The target is an acyl-CoA thioesterase from the bacterium Nitriliruptor, and the stretch used here may be one domain of a longer protein. Enzymes of this family split acyl-CoA into a free acid and coenzyme A.

Target sequence: MPTTLRVRFHELDPYGHVNHAVYLTYLEVARIDHLAARGIDLLELAGRTGAQLVVAGIEVDELAAAVAGDELTVTCTLQERRRASARFVQEIHREASVLVRARVRTAMIDPAGRAVALPEELVTAMEGPVAR

The binder is a minibinder of 84 residues. Every structure and every binding effect described here was computed, not measured.

Starting binder sequence: SVDVPGRVTDAASARRLHRRFVRRVAREDGPASPLADIAEALLERELARARASPGIRAVEIRLVPLGPRRLVFSSRFLSADDLH

Modelled complex:
Amino acid sequence: MPTTLRVRFHELDPYGHVNHAVYLTYLEVARIDHLAARGIDLLELAGRTGAQLVVAGIEVDELAAAVAGDELTVTCTLQERRRASARFVQEIHREASVLVRARVRTAMIDPAGRAVALPEELVTAMEGPVAR
Amino acid sequence: SVDVPGRVTDAASARRLHRRFVRRVAREDGPASPLADIAEALLERELARARASPGIRAVEIRLVPLGPRRLVFSSRFLSADDLH
């Protein structure tokens, strides 16, 4: 399920385009929404397990700039799941145009900073349908 | 394209890595690269996450510019044990 949001004025750089760092936030919100739609609250999971889902790698292509007032759709698709990590393909769209394309590898990290297996409930959510 | 690796322990080391990346991208693509801002944001986020994680001493970072609009970033948290 894609996330829809509107570019706000305070998110602009001096040239009137979206500050490039803000794209990272848009991508993050869409991953959070993807999991929430499938029944996983990442904050609750972290509190209960002591482990956090973090970004371990990201490839970002900025194909075009967004401007104030743009209504954007941010997609999130699971591309690959490994025992301790998962890769998402994400795009930021303005209507039919792709503005940003990203590939995001997330990993589950324990309090000691070591990668651990993704909890079974998280794996089920990542690979499952949207909760009704 | 040659990566720009570094180990980030604090804001100063993050700024030094960012300056190295900016200089590299400026040589290849000119001084006004969108990748510089994205790299800065990624470094700030990773440092903040490392500081919020008990037992983490540093973050091993790789930044790879693959043309004027494409950035590859990876990070790995390092504990005190990882540094010995």

The site on the target has two main parts. One is a helix that presents H20, A21, L24 and E28. The other is a strand running from Q52 to E62, greasy in the middle (V54, V55, I58, V60) and acidic towards its end (E59, D61, E62). A loop around P111 to G113 lies at the edge.

The starting binder met this site with two elements. Its helix 2 placed P34, D37 and I38 against H20, A41 against A21, L42 against L24 and I58, and R45 near E28. Its strand 3 paired with the target's strand through the backbones of R69, L71, F73 and S75, which bonded to E62, V60, I58 and A56. Between them, R70 reached D61 and I56 touched G113. This design was the first parent.

## Trial 1: L71A

Note: L71A is expected to weaken the complex with the target, so the parent stayed as it was. L71 sat in strand 3, and its backbone hydrogen bond to V60 of the target survived in A71. Nearby, R69 gained a salt bridge with E62, while R70 lost its salt bridge with D61 and leaned on E59 instead. The likeliest cost is the loss of greasy bulk from leucine to alanine, though the contacts recorded for L71 itself do not show it.

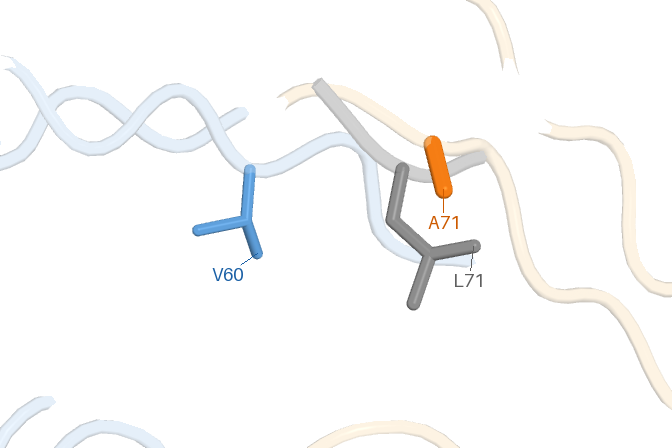
Close-up of L71A, with the old side chain in gray, the new one in orange and the target's V60 in blue. These views use one predicted model apiece and draw its polar contacts as dashes; a bond that most other predictions lack is treated as absent in the text.

## Trial 2: F73N

The F73N variant — drop; it is predicted to bind the target far worse. In the parent, F73 lay in the middle of strand 3, where its backbone bonded to I58 and its ring rested on the same residue. With N73 the model gave no dependable placement, so its new contacts cannot be read. A plausible reason is polarity: asparagine is a small polar group offered to a greasy isoleucine.

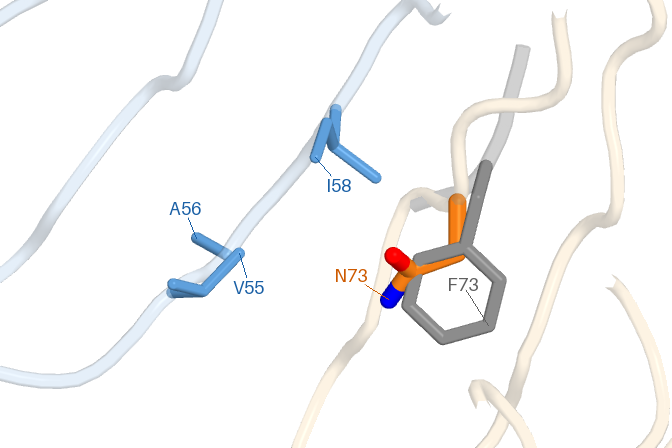
Close-up of F73N laid onto the earlier design's pose, with the target's V55, A56 and I58.

## Trial 3: R69I

Applied to the parent, R69I disfavors binding in the prediction, and it was not kept. R69 sat in the loop leading into strand 3, with its backbone bonded to E62 and its side chain lying against that same acid. I69 held the backbone bond but lost the side-chain contact. Far away, D82 of the binder picked up a salt bridge with the target's R114, which did not make up the difference. Isoleucine is greasy and uncharged, probably a poor partner for a glutamate.

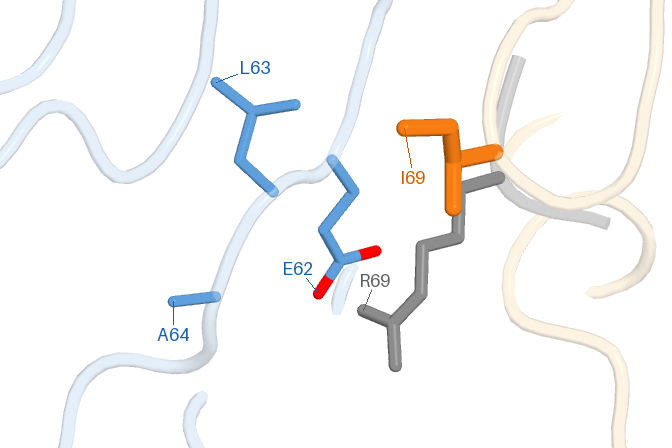
Close-up of R69I, with the target's E62, L63 and A64.

## Trial 4: L71P and D81E

If L71P and D81E are introduced into the binder together, binding to the target is predicted to weaken greatly. The parent was retained. L71 had supplied a backbone hydrogen bond to V60, and D81, in a loop, a salt bridge with R114. Neither new residue was placed reliably. Proline has no backbone N–H to give, which may have disturbed the strand pairing, whereas D81E keeps the negative charge. The two mutations were not separated, so the blame cannot be assigned.

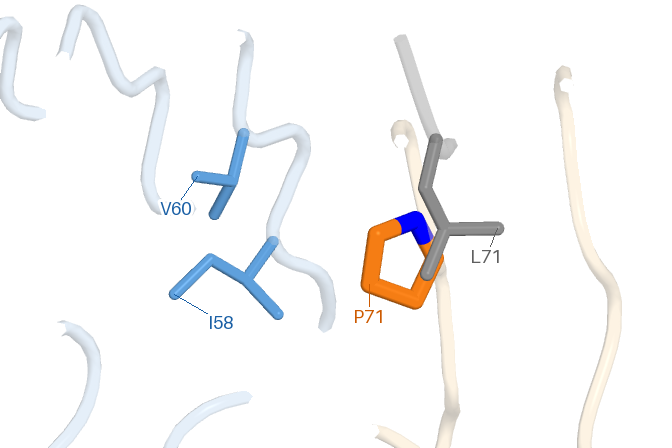
Close-up of L71P, with the target's I58 and V60.

## Trial 5: R70F

The R70F variant was built from the parent. Toward the target, it is predicted to be much the weaker binder, and it was set aside. R70 had made a salt bridge with D61 from strand 3, despite having the target's like-charged R103 close by. The position of F70 could not be modelled with confidence. Phenylalanine cannot pair with an acid, and the loss of that charge is the simplest explanation.

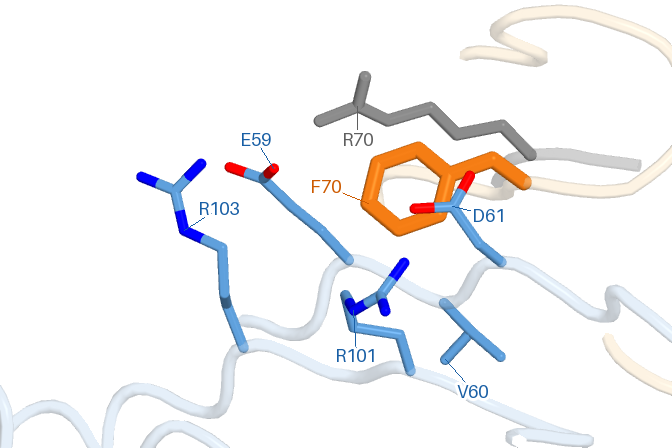
Close-up of R70F laid onto the earlier design's pose, with the target's E59, V60, D61, R101 and R103.

## Trial 6: F73N and S75A

Note: F73N and S75A together are expected to weaken the complex with the target, and the parent was left in place. This trial repeated the asparagine at F73, the residue resting on I58, and added a change at S75, whose backbone bonded to A56. The contacts of both new residues were left unresolved. Losing the aromatic ring over I58 fits the result, as it did when F73N was tried alone. What S75A contributed is unknown.

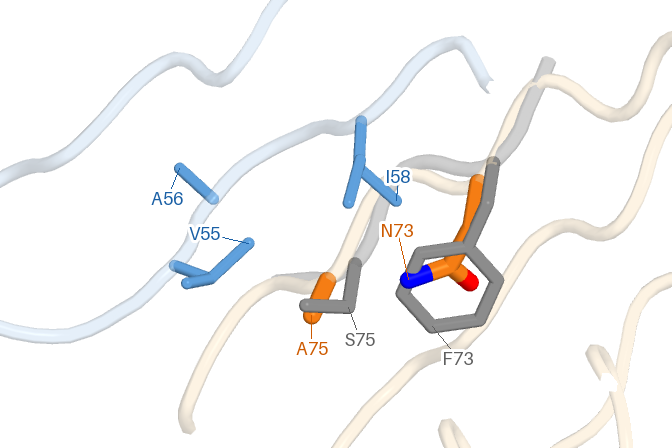
Close-up of F73N and S75A, with the target's V55, A56 and I58.

## Trial 7: A41K

The A41K variant — no gain, no loss in predicted binding, and the parent carried on unchanged. A41 sat on helix 2 against the target's A21. K41 kept that contact and also reached L24. The extra contact was with a greasy residue, which offers nothing to lysine's charge; that may be why the longer side chain brought no benefit.

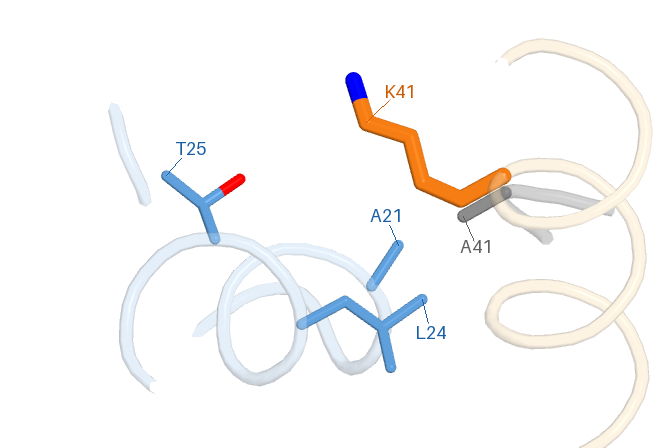
Close-up of A41K, with the target's A21, L24 and T25.

## Trial 8: L42V and F73Y

Applied to the parent, L42V with F73Y strongly disfavors binding in the prediction, and neither mutation was kept. L42, on helix 2, had filled the space between L24 and I58 of the target, and F73 had met I58 from strand 3. Both side chains therefore served one greasy patch. The modelling left the new residues without a trustworthy position. Valine is smaller than leucine, and tyrosine adds a polar hydroxyl; either could have hurt, and the trial does not say which.

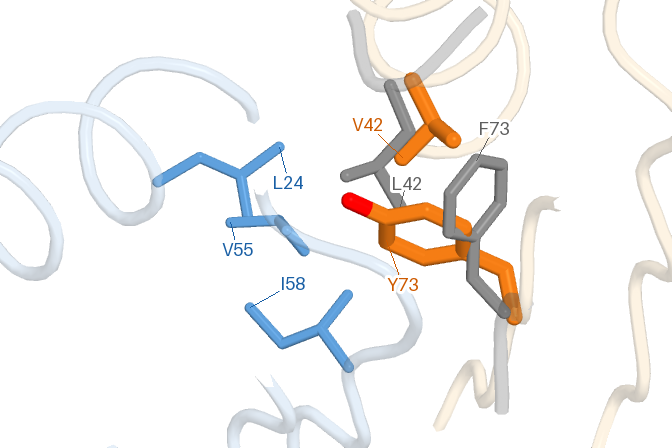
Close-up of F73Y and L42V, with the target's L24, V55 and I58.

## Trial 9: L42R and F73Y

If L42R and F73Y are introduced into the binder, binding to the target is predicted to weaken by a large margin. The parent stood. The same two positions were altered, this time with arginine replacing the leucine that had touched L24 and I58. Again no reliable contacts emerged for either new residue. A charged side chain is a likely misfit for that greasy patch, but F73Y was present here too, so the effect of L42R alone remains open.

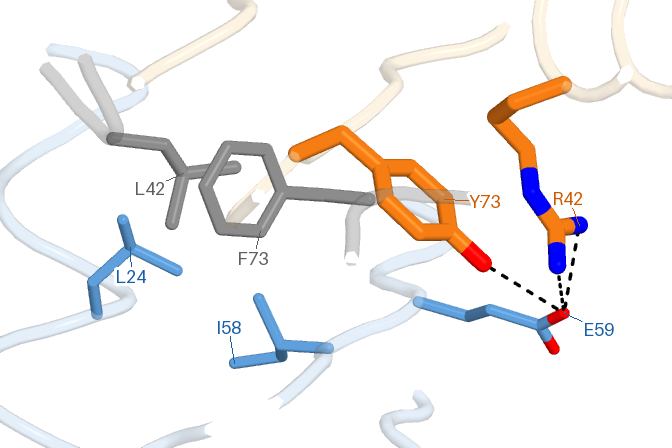
Close-up of F73Y and L42R, with the target's L24, I58 and E59.

## Trial 10: S33E

The S33E variant was built from the parent. Toward the target, it is predicted to be the stronger binder, and it became the new parent. S33, near the start of helix 2, had made no lasting contact with the target, and E33 only grazed H20. The clearer change was next door, where the side chain of D37 gained a hydrogen bond to the backbone of H20, while A41 lost its touch on A21. The new bond may account for the gain, but the direct contacts of E33 do not explain it.

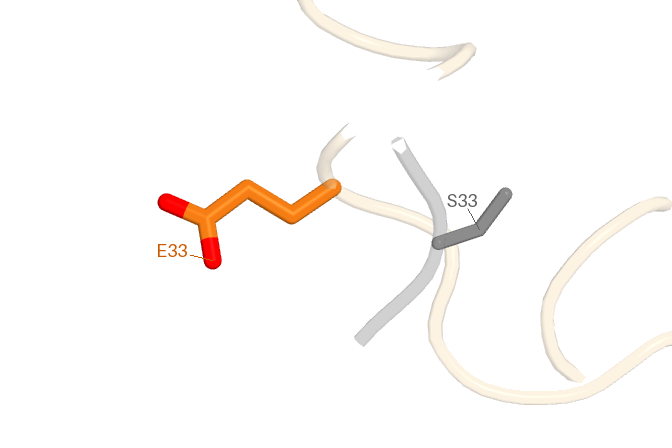
Close-up of S33E, with no target residue close enough to be drawn.

## Trial 11: E33S and R45Q

Note: E33S and R45Q together are expected to weaken the complex with the target severely, so the parent kept E33 and R45. The first mutation undid the previous trial's change, and the D37 bond to H20 disappeared with it. The second replaced R45, which had made a salt bridge with E28 and a hydrogen bond to T25, with a glutamine that met L24 and E28 only lightly. Glutamine has no charge to offer E28, a probable part of the loss, though the two effects were not isolated.

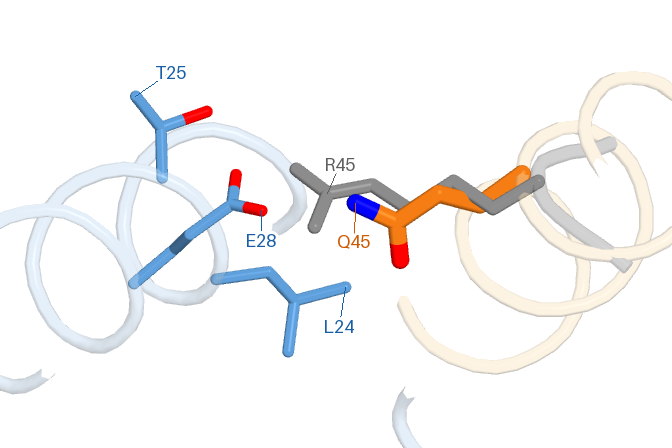
Close-up of R45Q, with the target's L24, T25 and E28.

## Trial 12: G55Q

The G55Q variant — keeper; it is predicted to bind the target far better, and it became the parent. G55 lay in the loop before strand 3 and had only a passing contact with A112. Q55 settled against both P111 and A112, and the side chain of neighboring S53 gained a hydrogen bond to the backbone of P111. Glycine has no side chain, so the added surface over the target's loop is a reasonable source of the gain.

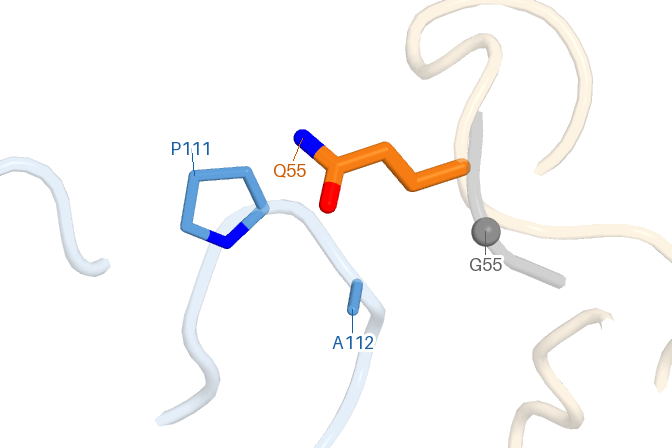
Close-up of G55Q, with the target's P111 and A112.

## Trial 13: S75P

Applied to the parent, S75P disfavors binding in the prediction, and S75 was retained. The backbone of S75 had bonded to A56, one of the links between strand 3 and the target's strand. P75 still lay against A56, but that hydrogen bond was gone. Proline lacks a backbone N–H, which probably explains the loss.

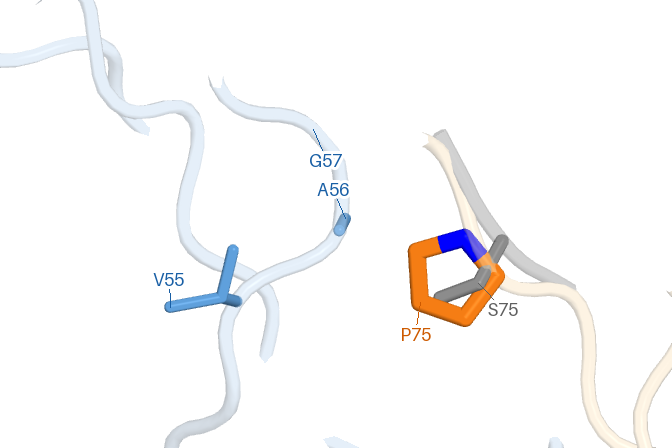
Close-up of S75P, with the target's V55, A56 and G57.

## Trial 14: L71D

If L71D is introduced into the binder, binding to the target is predicted to become much weaker, so the parent kept its leucine. L71 had its backbone bonded to V60, between the target's acidic E59 and D61. No contacts could be assigned to D71 with confidence. Aspartate is both polar and negatively charged, a likely poor choice beside those acids and in place of a greasy side chain.

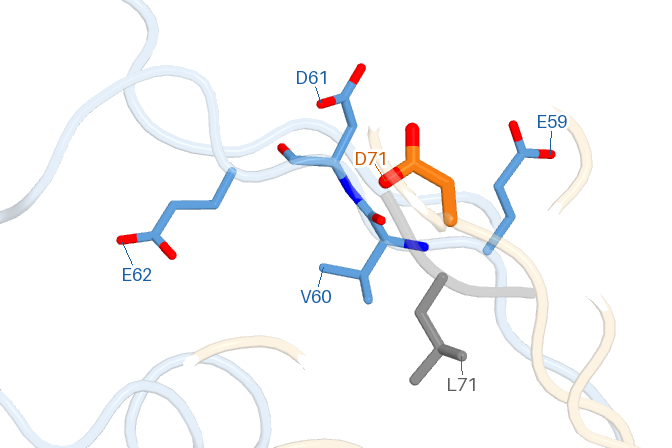
Close-up of L71D laid onto the earlier design's pose, with the target's E59, V60, D61 and E62.

## Trial 15: S53A and I56Q

The variant with S53A and I56Q was built from the parent. Toward the target, it is predicted to be the weaker binder, and it was not carried forward. S53 had used its side chain to bond to the backbone of P111, and I56 had sat against A112 and G113. A53 cannot make that bond, and Q56 touched its neighbors only faintly. Q55 also let go of P111, and R49 lost a hydrogen bond to Q52. Alanine's missing hydroxyl is a sensible partial reason, but the mutations came as a pair.

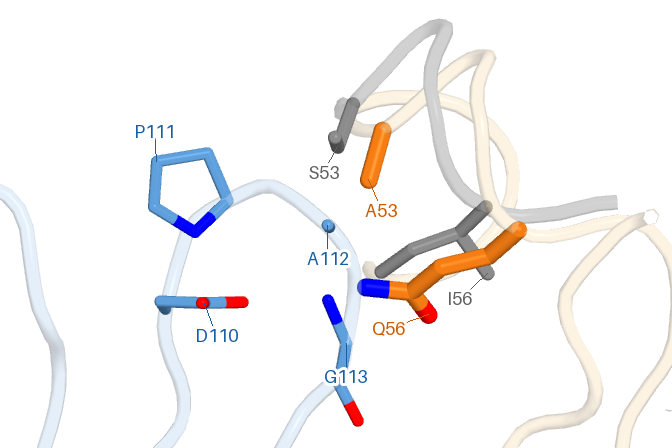
Close-up of I56Q and S53A, with the target's D110, P111, A112 and G113.

## Trial 16: E44Q and R49I

Note: E44Q and R49I together are expected to strengthen the complex with the target, and both passed into the new parent. Position 44, on helix 2, made no steady contact with the target before or after. R49, farther along the helix, had bonded to Q52 and rested on V54; I49 gave up the bond and kept the contact with V54. A greasy side chain suits valine, which may outweigh the lost bond. The share due to E44Q is unknown.

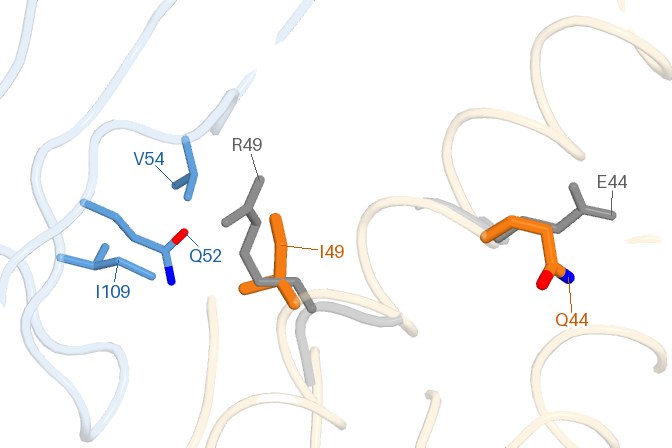
Close-up of R49I and E44Q, with the target's Q52, V54 and I109.

## Trial 17: R70H

The R70H variant — no gain, no loss in predicted binding, so the parent was left alone. By now R70 made its salt bridge with E59 and lay against D61. H70 replaced the salt bridge with a hydrogen bond to E59 and stayed in contact with both acids. D37 lost its bond to the backbone of H20, yet the overall prediction hardly moved. Histidine is still polar and able to bond to an acid, unlike the phenylalanine tried earlier, which probably explains why it was tolerated.

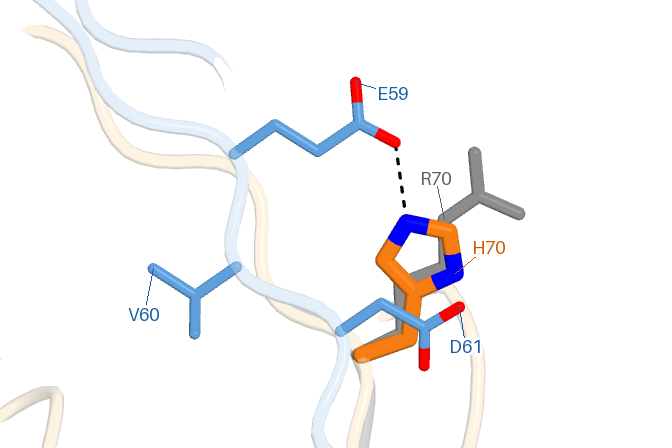
Close-up of R70H, with the target's E59, V60 and D61.

## Trial 18: P34K and F77S

Applied to the parent, P34K with F77S strongly disfavors binding in the prediction, and both were dropped. K34 kept the contact with H20 that P34 had made on helix 2. F77, at the far end of strand 3, had covered I109 and G113, and S77 reached only G113. D37 lost its contacts with H20, while R45 regained a bond to T25 and R70 a salt bridge with D61. Serine is too small and polar to replace a ring against I109, a likely part of the cost, though P34K was not tested alone.

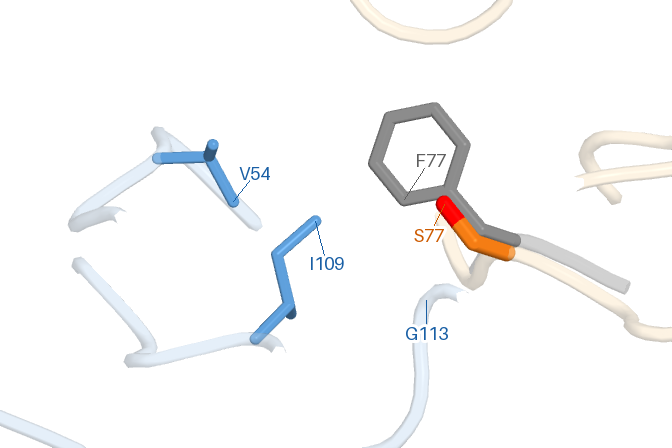
Close-up of F77S, with the target's V54, I109 and G113.

## Trial 19: R69N

If R69N is introduced into the binder, binding to the target is predicted to stay about the same, and the parent kept R69. In this parent, R69 had a backbone bond, a side-chain contact and a salt bridge, all with E62. N69 lost only the salt bridge. Asparagine remains polar beside the glutamate, where isoleucine had not been, and that may be enough.

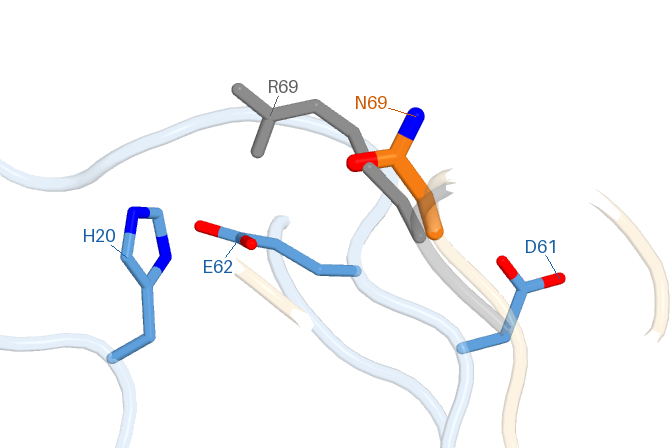
Close-up of R69N, with the target's H20, D61 and E62.

## The final design

The best design was the parent left by trial 16. It carries S33E, E44Q, R49I and G55Q, and is predicted to bind far better than the starting design.

Final binder sequence: SVDVPGRVTDAASARRLHRRFVRRVAREDGPAEPLADIAEALLQRELAIARASPQIRAVEIRLVPLGPRRLVFSSRFLSADDLH

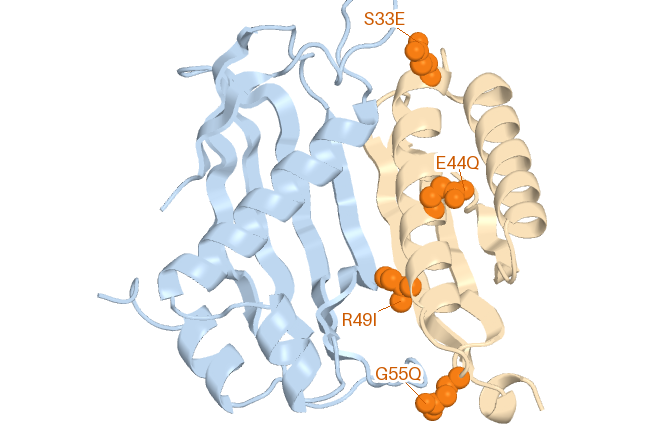
The whole final complex, with the target in pale blue, the binder in pale orange and the side chains that differ from the start shown as orange spheres.

## What this target wants from a binder

The predictions favor a strand that pairs by its backbone with the target's strand, here through R69, L71, F73 and S75. Proline was costly at S75, and also at L71, where it came with another change. L71 is best left as leucine: alanine was worse and aspartate much worse.

The greasy patch of L24 and I58 favors large greasy side chains. Phenylalanine at 73 is the clearest case, since asparagine alone was very costly there. Leucine at 42 looks right too, but it was only ever changed along with F73. At the edge, F77 against I109 and I56 against A112 and G113 follow the same logic, again with doubt, because their mutations were paired.

The acids favor polar or positive partners. At position 70, facing E59 and D61, arginine and histidine were equivalent and phenylalanine was poor. At 69, beside E62, arginine and asparagine were equivalent and isoleucine was worse. R45 opposite E28 probably matters, though its replacement was tested only together with the loss of E33.

Two lightly used places rewarded change: glutamate at 33, for reasons the contacts only partly show, and glutamine at 55, which covers P111 and A112. Isoleucine at 49 against V54 came with E44Q, so its credit is shared. Position 41 tolerated lysine without benefit.

The things to avoid are polar groups over I58, greasy ones facing the acids, and proline in the pairing strand.